Interface mutations in a nanobody designed against a DUF6894 protein

The starting design is a 113-residue nanobody modelled against a DUF6894 domain-containing protein from Mesorhizobium alhagi, and it sits on the target mainly through CDR1 and CDR2. Every structure and outcome here is computed, and no affinity has been measured. Residues are numbered sequentially along each chain, without an antibody numbering scheme.

Target: MPRYFYDLESNGQIVLDKEGLDLAGIDAARDEAIDALTTMFPELVADTDRRALAANVRGETGSLLFKVFLTIEVIRAH

Starting design: DVQLVESGGGLVQPGGSLRLSCAASESFFKHLQSAWYRQGPGEQRELVAVIFLNFPPTYADSVKGRFTISRDNAKNMVYLLMSNLRPEDTAVYYCNRPNSDPWGQGTQVTVSS

Predicted structure:
């Protein structure tokens, strides 16, 4: 199985994944990132107008393959 | 089919430590979120700790600094190391994925002075 590394980006900080996860492929890696962020995000967002999380997904060579952003922004009419 | 087997509970004195273990059917926790919940007498089940992918774990405020969740992906196991236990930690502890319906029988933790 290919290995993917999930770096978490939140509030201007990044936490590097040193272990990695073995997944079936890049589509599975994307789906897991989306599922994780959408599950964890609602509990974190309840108290703020603006919150963003990102998963920076790297492959076995250490190169960035893709990023998933989840952002909520309150846009006020006036 | 999914089976969840919690173990490691018991009777301990305040200030004591326990390590809970959770075994799941193959692949249940391998690539997914893993969590511990607890339910005290007459209470609703509450989230205690959760891991998403390899992100830093999240803890309920009531256990922050005392409990540690960890996962062994090769063994499909999830653990909860509980230290400095208090009587209010008395509950049946369950492992699961967030938003998942199948539950195990849980493991009883009793902290008694």

In CDR2, binder F52 lies on the target's helical A36, T39 and M40. Binder L53 touches target Y6, L21, E32 and A36, while binder F55 sits among target Y6, L8, L37 and M40. Binder N54 hydrogen-bonds to target D17 and the G20 backbone, and binder P56 rests on target V15. In CDR1, H31 bonds to the backbone of target D22, L32 touches target E32, and Q33 bonds to target D35. From CDR3, P98 meets target T39.

All mutations are in the binder. Each candidate is made from, and compared with, the baseline, meaning the best design up to that point.

Following K30R, L53Q, N54I and N99S, predicted affinity decreases relative to the baseline. No reliable pose emerges, so only the old contacts offer clues. Glutamine puts a polar group where leucine met target Y6 and L21, and isoleucine cannot make asparagine's side-chain bond to target D17. Either seems a likelier cost than the changes at positions 30 and 99, which only graze the target.

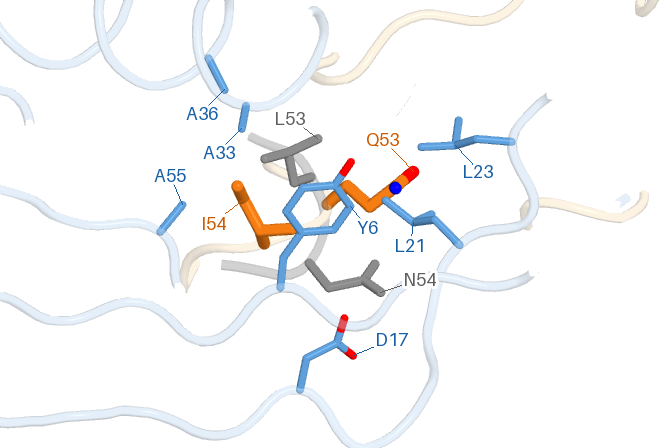
L53Q and N54I overlaid on the earlier pose near target Y6, D17 and L21, with old side chains gray, new ones orange and target residues blue. Throughout, dashed lines are the polar contacts of just the one model drawn; the discussion ignores those that don't recur across predictions.

Incorporating N54P and F55Y is expected to reduce affinity, and the pose is again uncertain. Proline removes the amide that bonded to target D17 and constrains the loop, while tyrosine brings a hydroxyl toward the greasy surface of target L8, L37 and M40. Their effects cannot be separated.

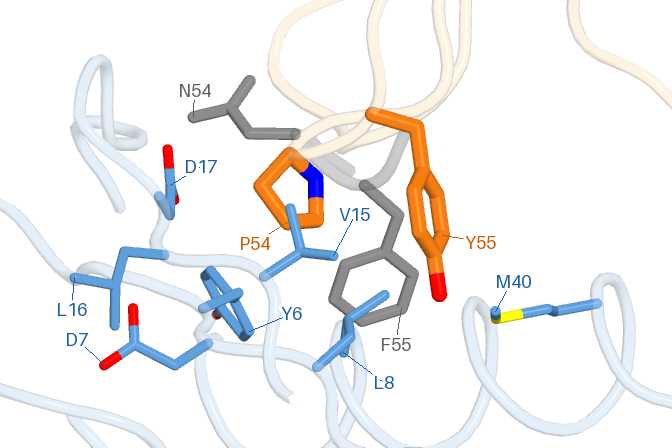
N54P and F55Y near target Y6, L8, D17 and M40.

L53P yields a binder predicted to grip the target far less firmly, with no dependable pose. Proline probably cannot span target Y6, L21, E32 and A36 as leucine does, and it may also distort CDR2.

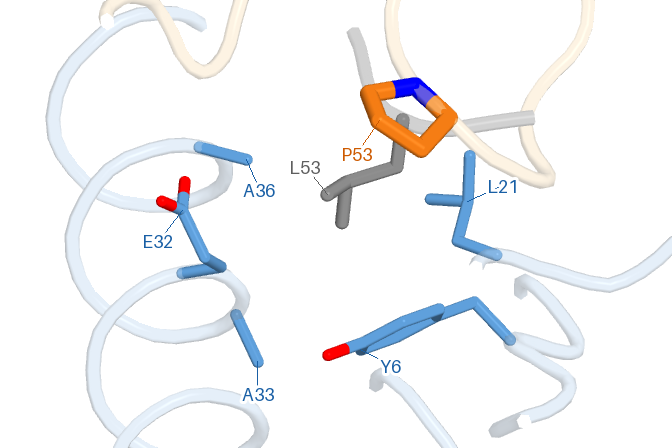
L53P overlaid on the earlier pose near target Y6, L21, E32 and A36.

Calculations indicate that F55I strongly disfavors complex formation. The model cannot place this variant with confidence, although isoleucine is also hydrophobic. The pocket lined by target Y6, L8, L37 and M40 seems to need the size or flat shape of an aromatic ring.

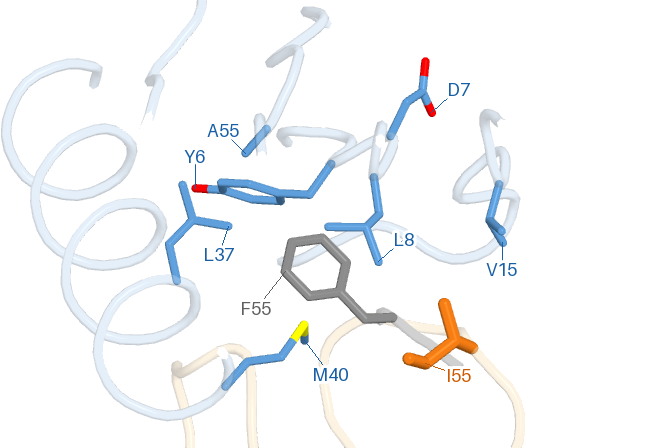
F55I near target Y6, L8, L37 and M40.

The variant with Q33D, S34A, F52Y and L53R looks like a much worse binder in the predictions, and it lacks a settled pose. Aspartate replaces a hydrogen-bond donor beside acidic target D35, and arginine brings charge into leucine's largely nonpolar site. Both are plausible liabilities, though neither is isolated here.

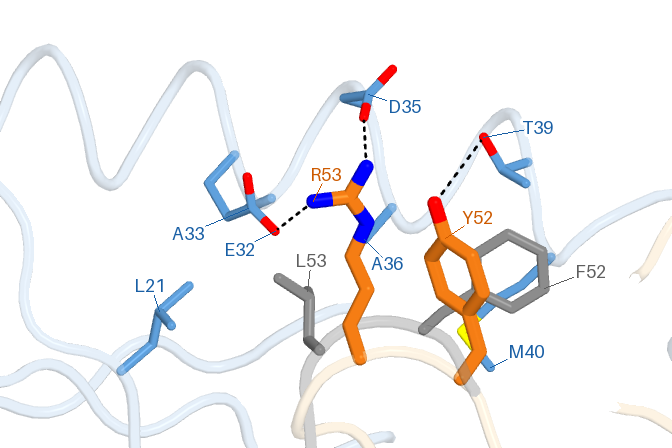
L53R and F52Y near target L21, E32, A36, T39 and M40.

With L32I and F55W, predicted affinity increases, and this candidate becomes the baseline. Binder W55 keeps the phenylalanine's partners, adds target A36 and A55, and hydrogen-bonds to the backbone of target Y6. Binder I32 extends its packing to target Y6 and A36 and makes a backbone hydrogen bond to target E32. Fuller packing probably helps, but the credit belongs to the pair.

The pose also shifts. Binder Q33 now bonds to the backbone of target D35 and touches A36, and binder T58 reaches target E43. Binder L53 leaves target A36, and binder N54 loses its bond to target G20.

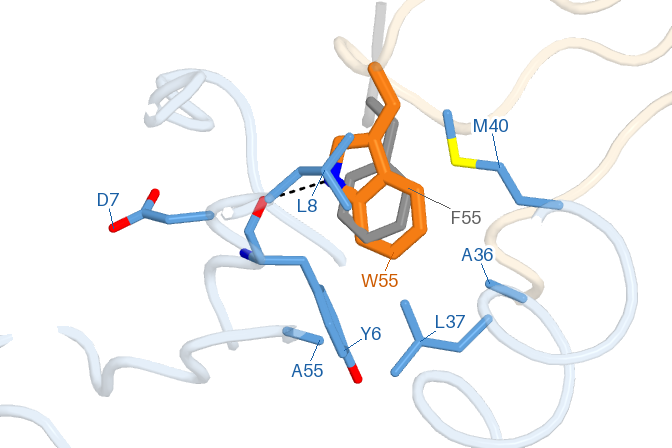
F55W near target Y6, L8, A36, L37, M40 and A55.

Introducing H31N, Q33Y, L53I and P56F is predicted to reduce affinity sharply, leaving no trustworthy pose. In the baseline, binder H31 bonds to target E32, Q33 bonds to target D35 and T39, and L53 lies against target Y6 and L21. The mutations put all of these at risk and add a bulky ring in place of P56, so no single cause stands out.

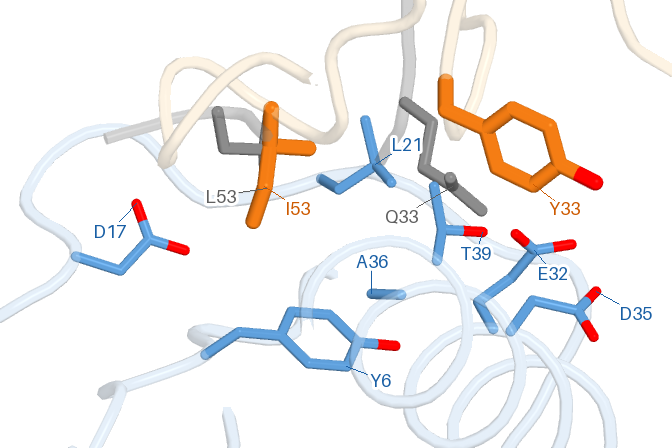
Q33Y and L53I near target Y6, L21, D35, A36 and T39.

Together, K30N, Q33L, F52Y and N54G give a binder expected to hold the target less firmly. Binder Y52 keeps its packing and gains a hydrogen bond to the backbone of target M40, while N30 remains peripheral. However, L33 retains only the packing on target A36 and T39, without glutamine's hydrogen bonds, and G54 merely brushes target D17. These losses may outweigh the new bond.

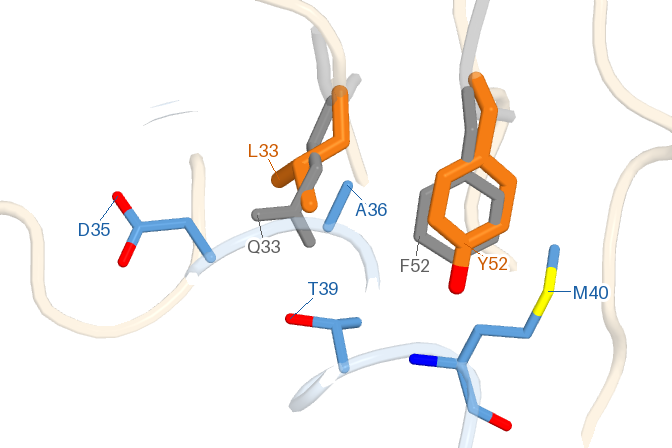
F52Y and Q33L near target D35, A36, T39 and M40.

According to the calculations, F52Y, P56Q, T58D and Y59G strongly disfavor the complex. No clear pose remains. Aspartate at position 58 could repel target E43, which threonine rested against, and replacing P56 and Y59 may loosen the binder's own structure.

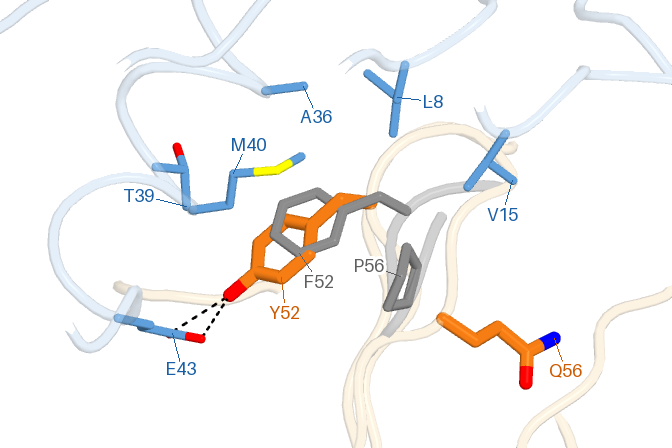
F52Y and P56Q near target V15, T39, M40 and E43.

The K30N variant is modelled as a better binder and is carried forward as the baseline. Like lysine, asparagine only skims target L21, D22, L23 and E32, so the contacts do not explain the gain. The result does suggest that K30N was not the liability when combined with Q33L, F52Y and N54G.

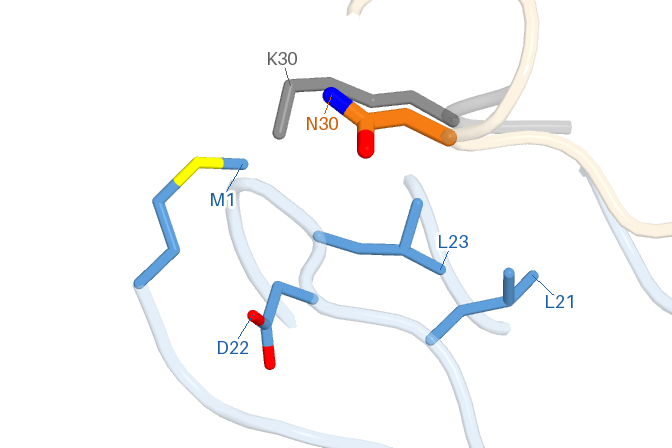
K30N near target M1, L21, D22 and L23.

After I32L and Q33D, computed affinity falls steeply. Binder L32 reproduces the contacts of isoleucine, which points to position 33 as the likelier cause. There, aspartate gives up glutamine's bonds to target D35 and T39 and places a negative charge close to target E32, on an already acidic helix.

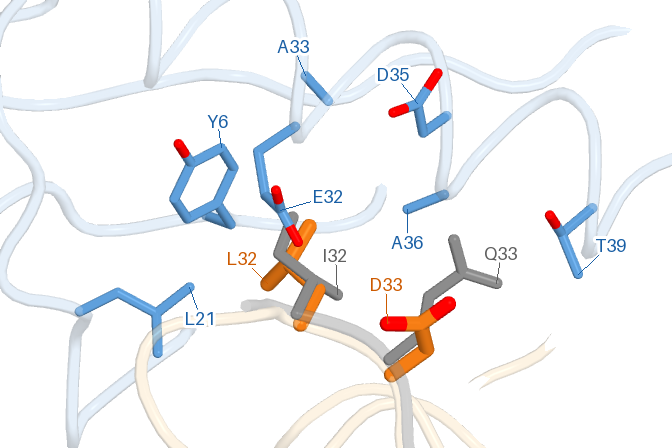
I32L and Q33D near target Y6, E32, D35, A36 and T39.

Incorporating Q33S, S34A, F52Y and N54S is predicted to boost affinity, and all four pass into the baseline. Binder S54 hydrogen-bonds to target D17 and the K18 backbone, replacing asparagine's bond to the L16 backbone. Binder Y52 again reaches the backbone of target M40. S33 hardly touches the target and A34 has no steady contact, so glutamine's bonds at position 33 are evidently dispensable in this combination.

Elsewhere, binder N30 gains a bond to the backbone of target D22, and binder L53 picks up target D17 and G20. Binder I32 loses target L21, and framework N73 loses target E19. The new polar contacts may explain the gain, but no one mutation can claim it.

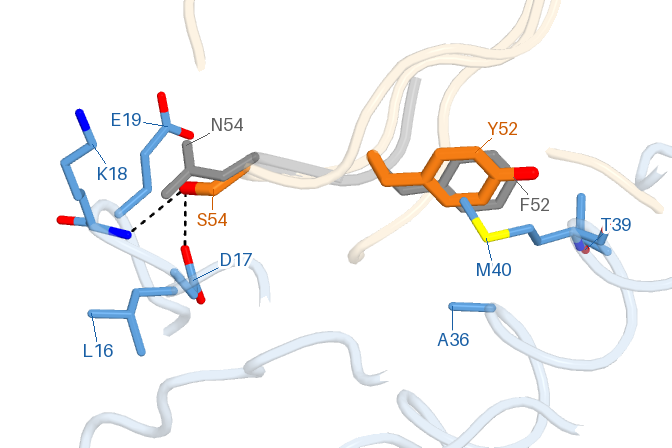
N54S and F52Y near target L16, D17, K18, T39 and M40.

S54Y with W55M yields a binder predicted to grip far more weakly, and its placement is unresolved. Tyrosine is probably too large to repeat serine's bonds to target D17 and K18. Methionine lacks both tryptophan's broad ring and the NH that can bond to the target Y6 backbone.

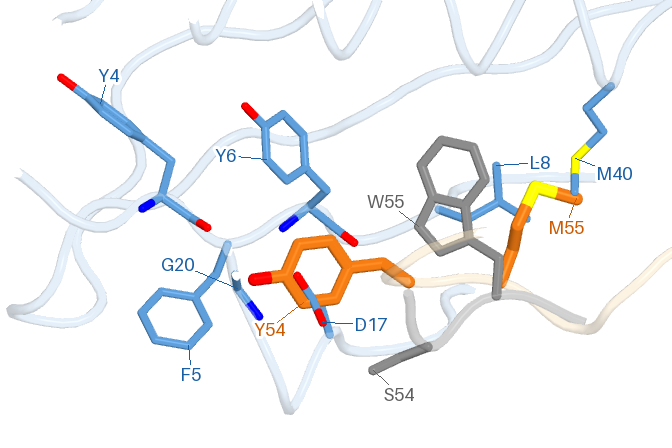
W55M and S54Y overlaid on the earlier pose near target Y6, L8, D17 and M40.

Calculations indicate that P98R is roughly neutral toward complex formation, so the baseline keeps proline. Arginine trades packing on target T39 for a salt bridge with target D35. The two may simply offset each other, since charge pairs at an interface edge compete with water.

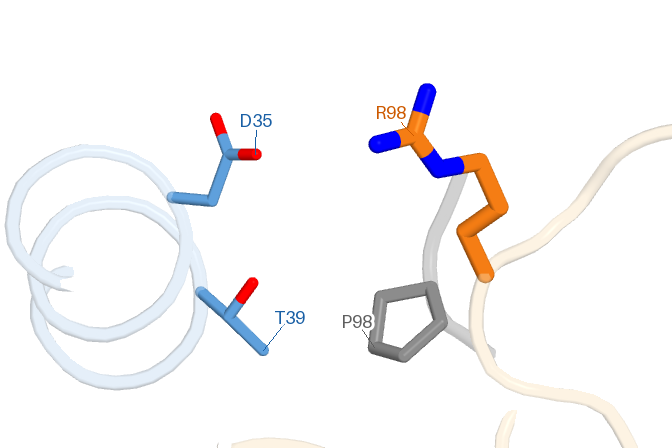
P98R near target D35 and T39.

The variant carrying Y52D and P56I looks like a far poorer binder in the model, which finds no convincing pose. Aspartate removes the ring that covered target T39 and M40 and is probably too short to bond to the M40 backbone. Losing proline may add a cost in loop shape.

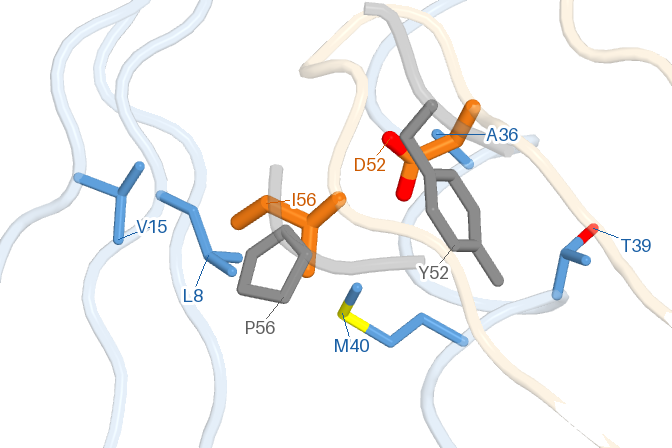
Y52D and P56I overlaid on the earlier pose near target V15, T39 and M40.

Following N30L, I32V, P56R and P98R, predicted affinity drops markedly and the pose is uncertain. Leucine cannot make a side-chain bond to target D22, valine offers less surface to target Y6 and A36, and proline is again lost from CDR2. P98R was neutral alone, so suspicion falls on the other three.

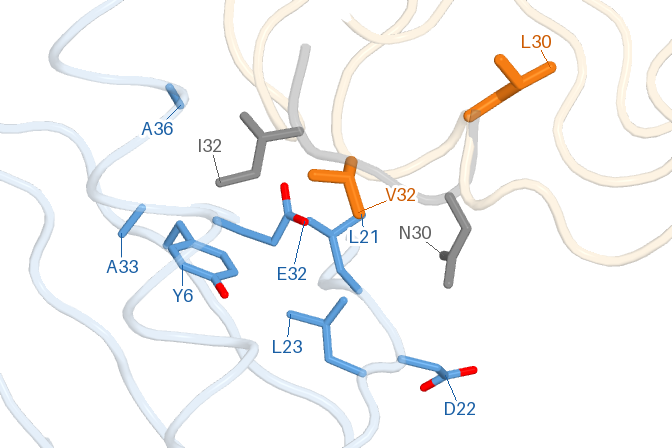
I32V and N30L near target Y6, D22, E32 and A36.

Introducing L53R is expected to cut affinity severely. Arginine still touches target L21 and forms a salt bridge with target E19, but it approaches the like-charged target R3 and gives up packing on D17 and G20. Binder Y52 shifts along the helix, and binder S54 loses its bond to target K18. The salt bridge apparently cannot pay for the repulsion and disturbed fit.

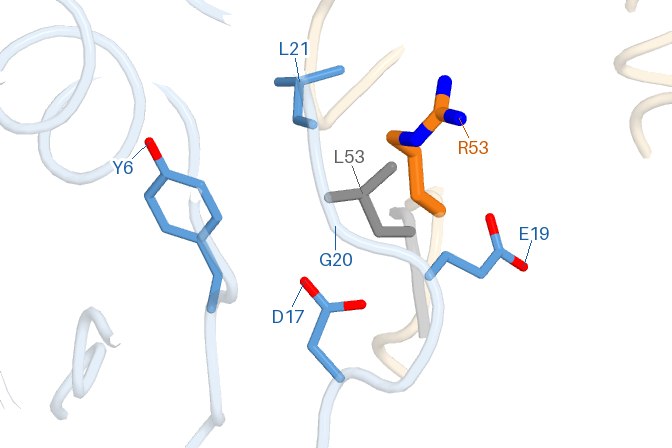
L53R near target Y6, D17, E19, G20 and L21.

P56M gives a binder predicted to hold the target much less firmly, without a reliable pose. Proline only grazes target L8, V15 and M40, so lost contacts hardly explain this. Its ring may instead shape the turn that presents binder W55, which would fit the poor results of every candidate that replaces it.

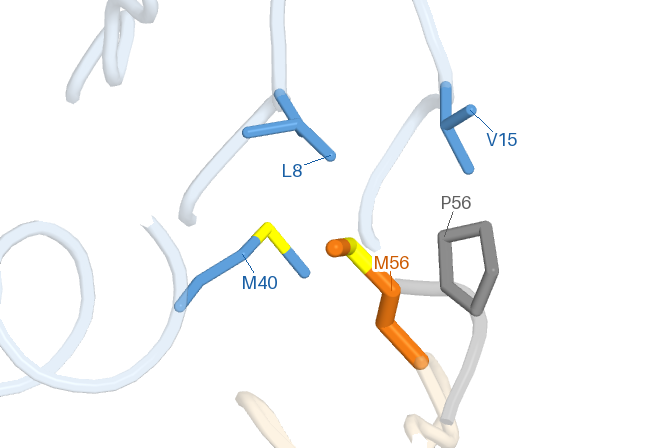
P56M overlaid on the earlier pose near target L8, V15 and M40.

The best design overall carries K30N, L32I, Q33S, S34A, F52Y, N54S and F55W. It is predicted to bind far better than the starting design, and its interface is modelled with confidence.

Final design: DVQLVESGGGLVQPGGSLRLSCAASESFFNHISAAWYRQGPGEQRELVAVIYLSWPPTYADSVKGRFTISRDNAKNMVYLLMSNLRPEDTAVYYCNRPNSDPWGQGTQVTVSS

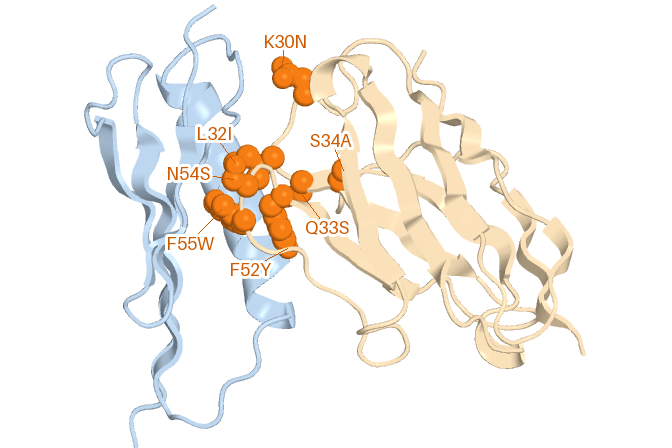
The whole final complex, with the target pale blue, the binder pale orange and side chains that differ from the start as orange spheres.

The predictions favor a binder centered on CDR2, with tryptophan at position 55 filling the pocket of target Y6, L8, A36, L37, M40 and A55. Around it they favor an aromatic at 52 over target T39 and M40, leucine at 53 against target L21, a small hydrogen-bonding side chain at 54 for target D17, and proline at 56. In CDR1, they favor asparagine at 30 near target D22, histidine at 31 against target E32, and a branched hydrophobe at 32 on target Y6 and A36. Neutral glutamine or serine is accommodated at 33. The preferences at 31, 32, 33, 52 and 54, and for tryptophan over phenylalanine, rest on combined mutations and are less certain.

The predictions disfavor non-aromatic residues at binder position 55, proline or arginine at 53, replacing P56, and acidic side chains facing target E32, D35 or E43. Neither new salt bridge improves predicted binding, which suggests that close nonpolar packing edged with neutral hydrogen bonds suits this site best.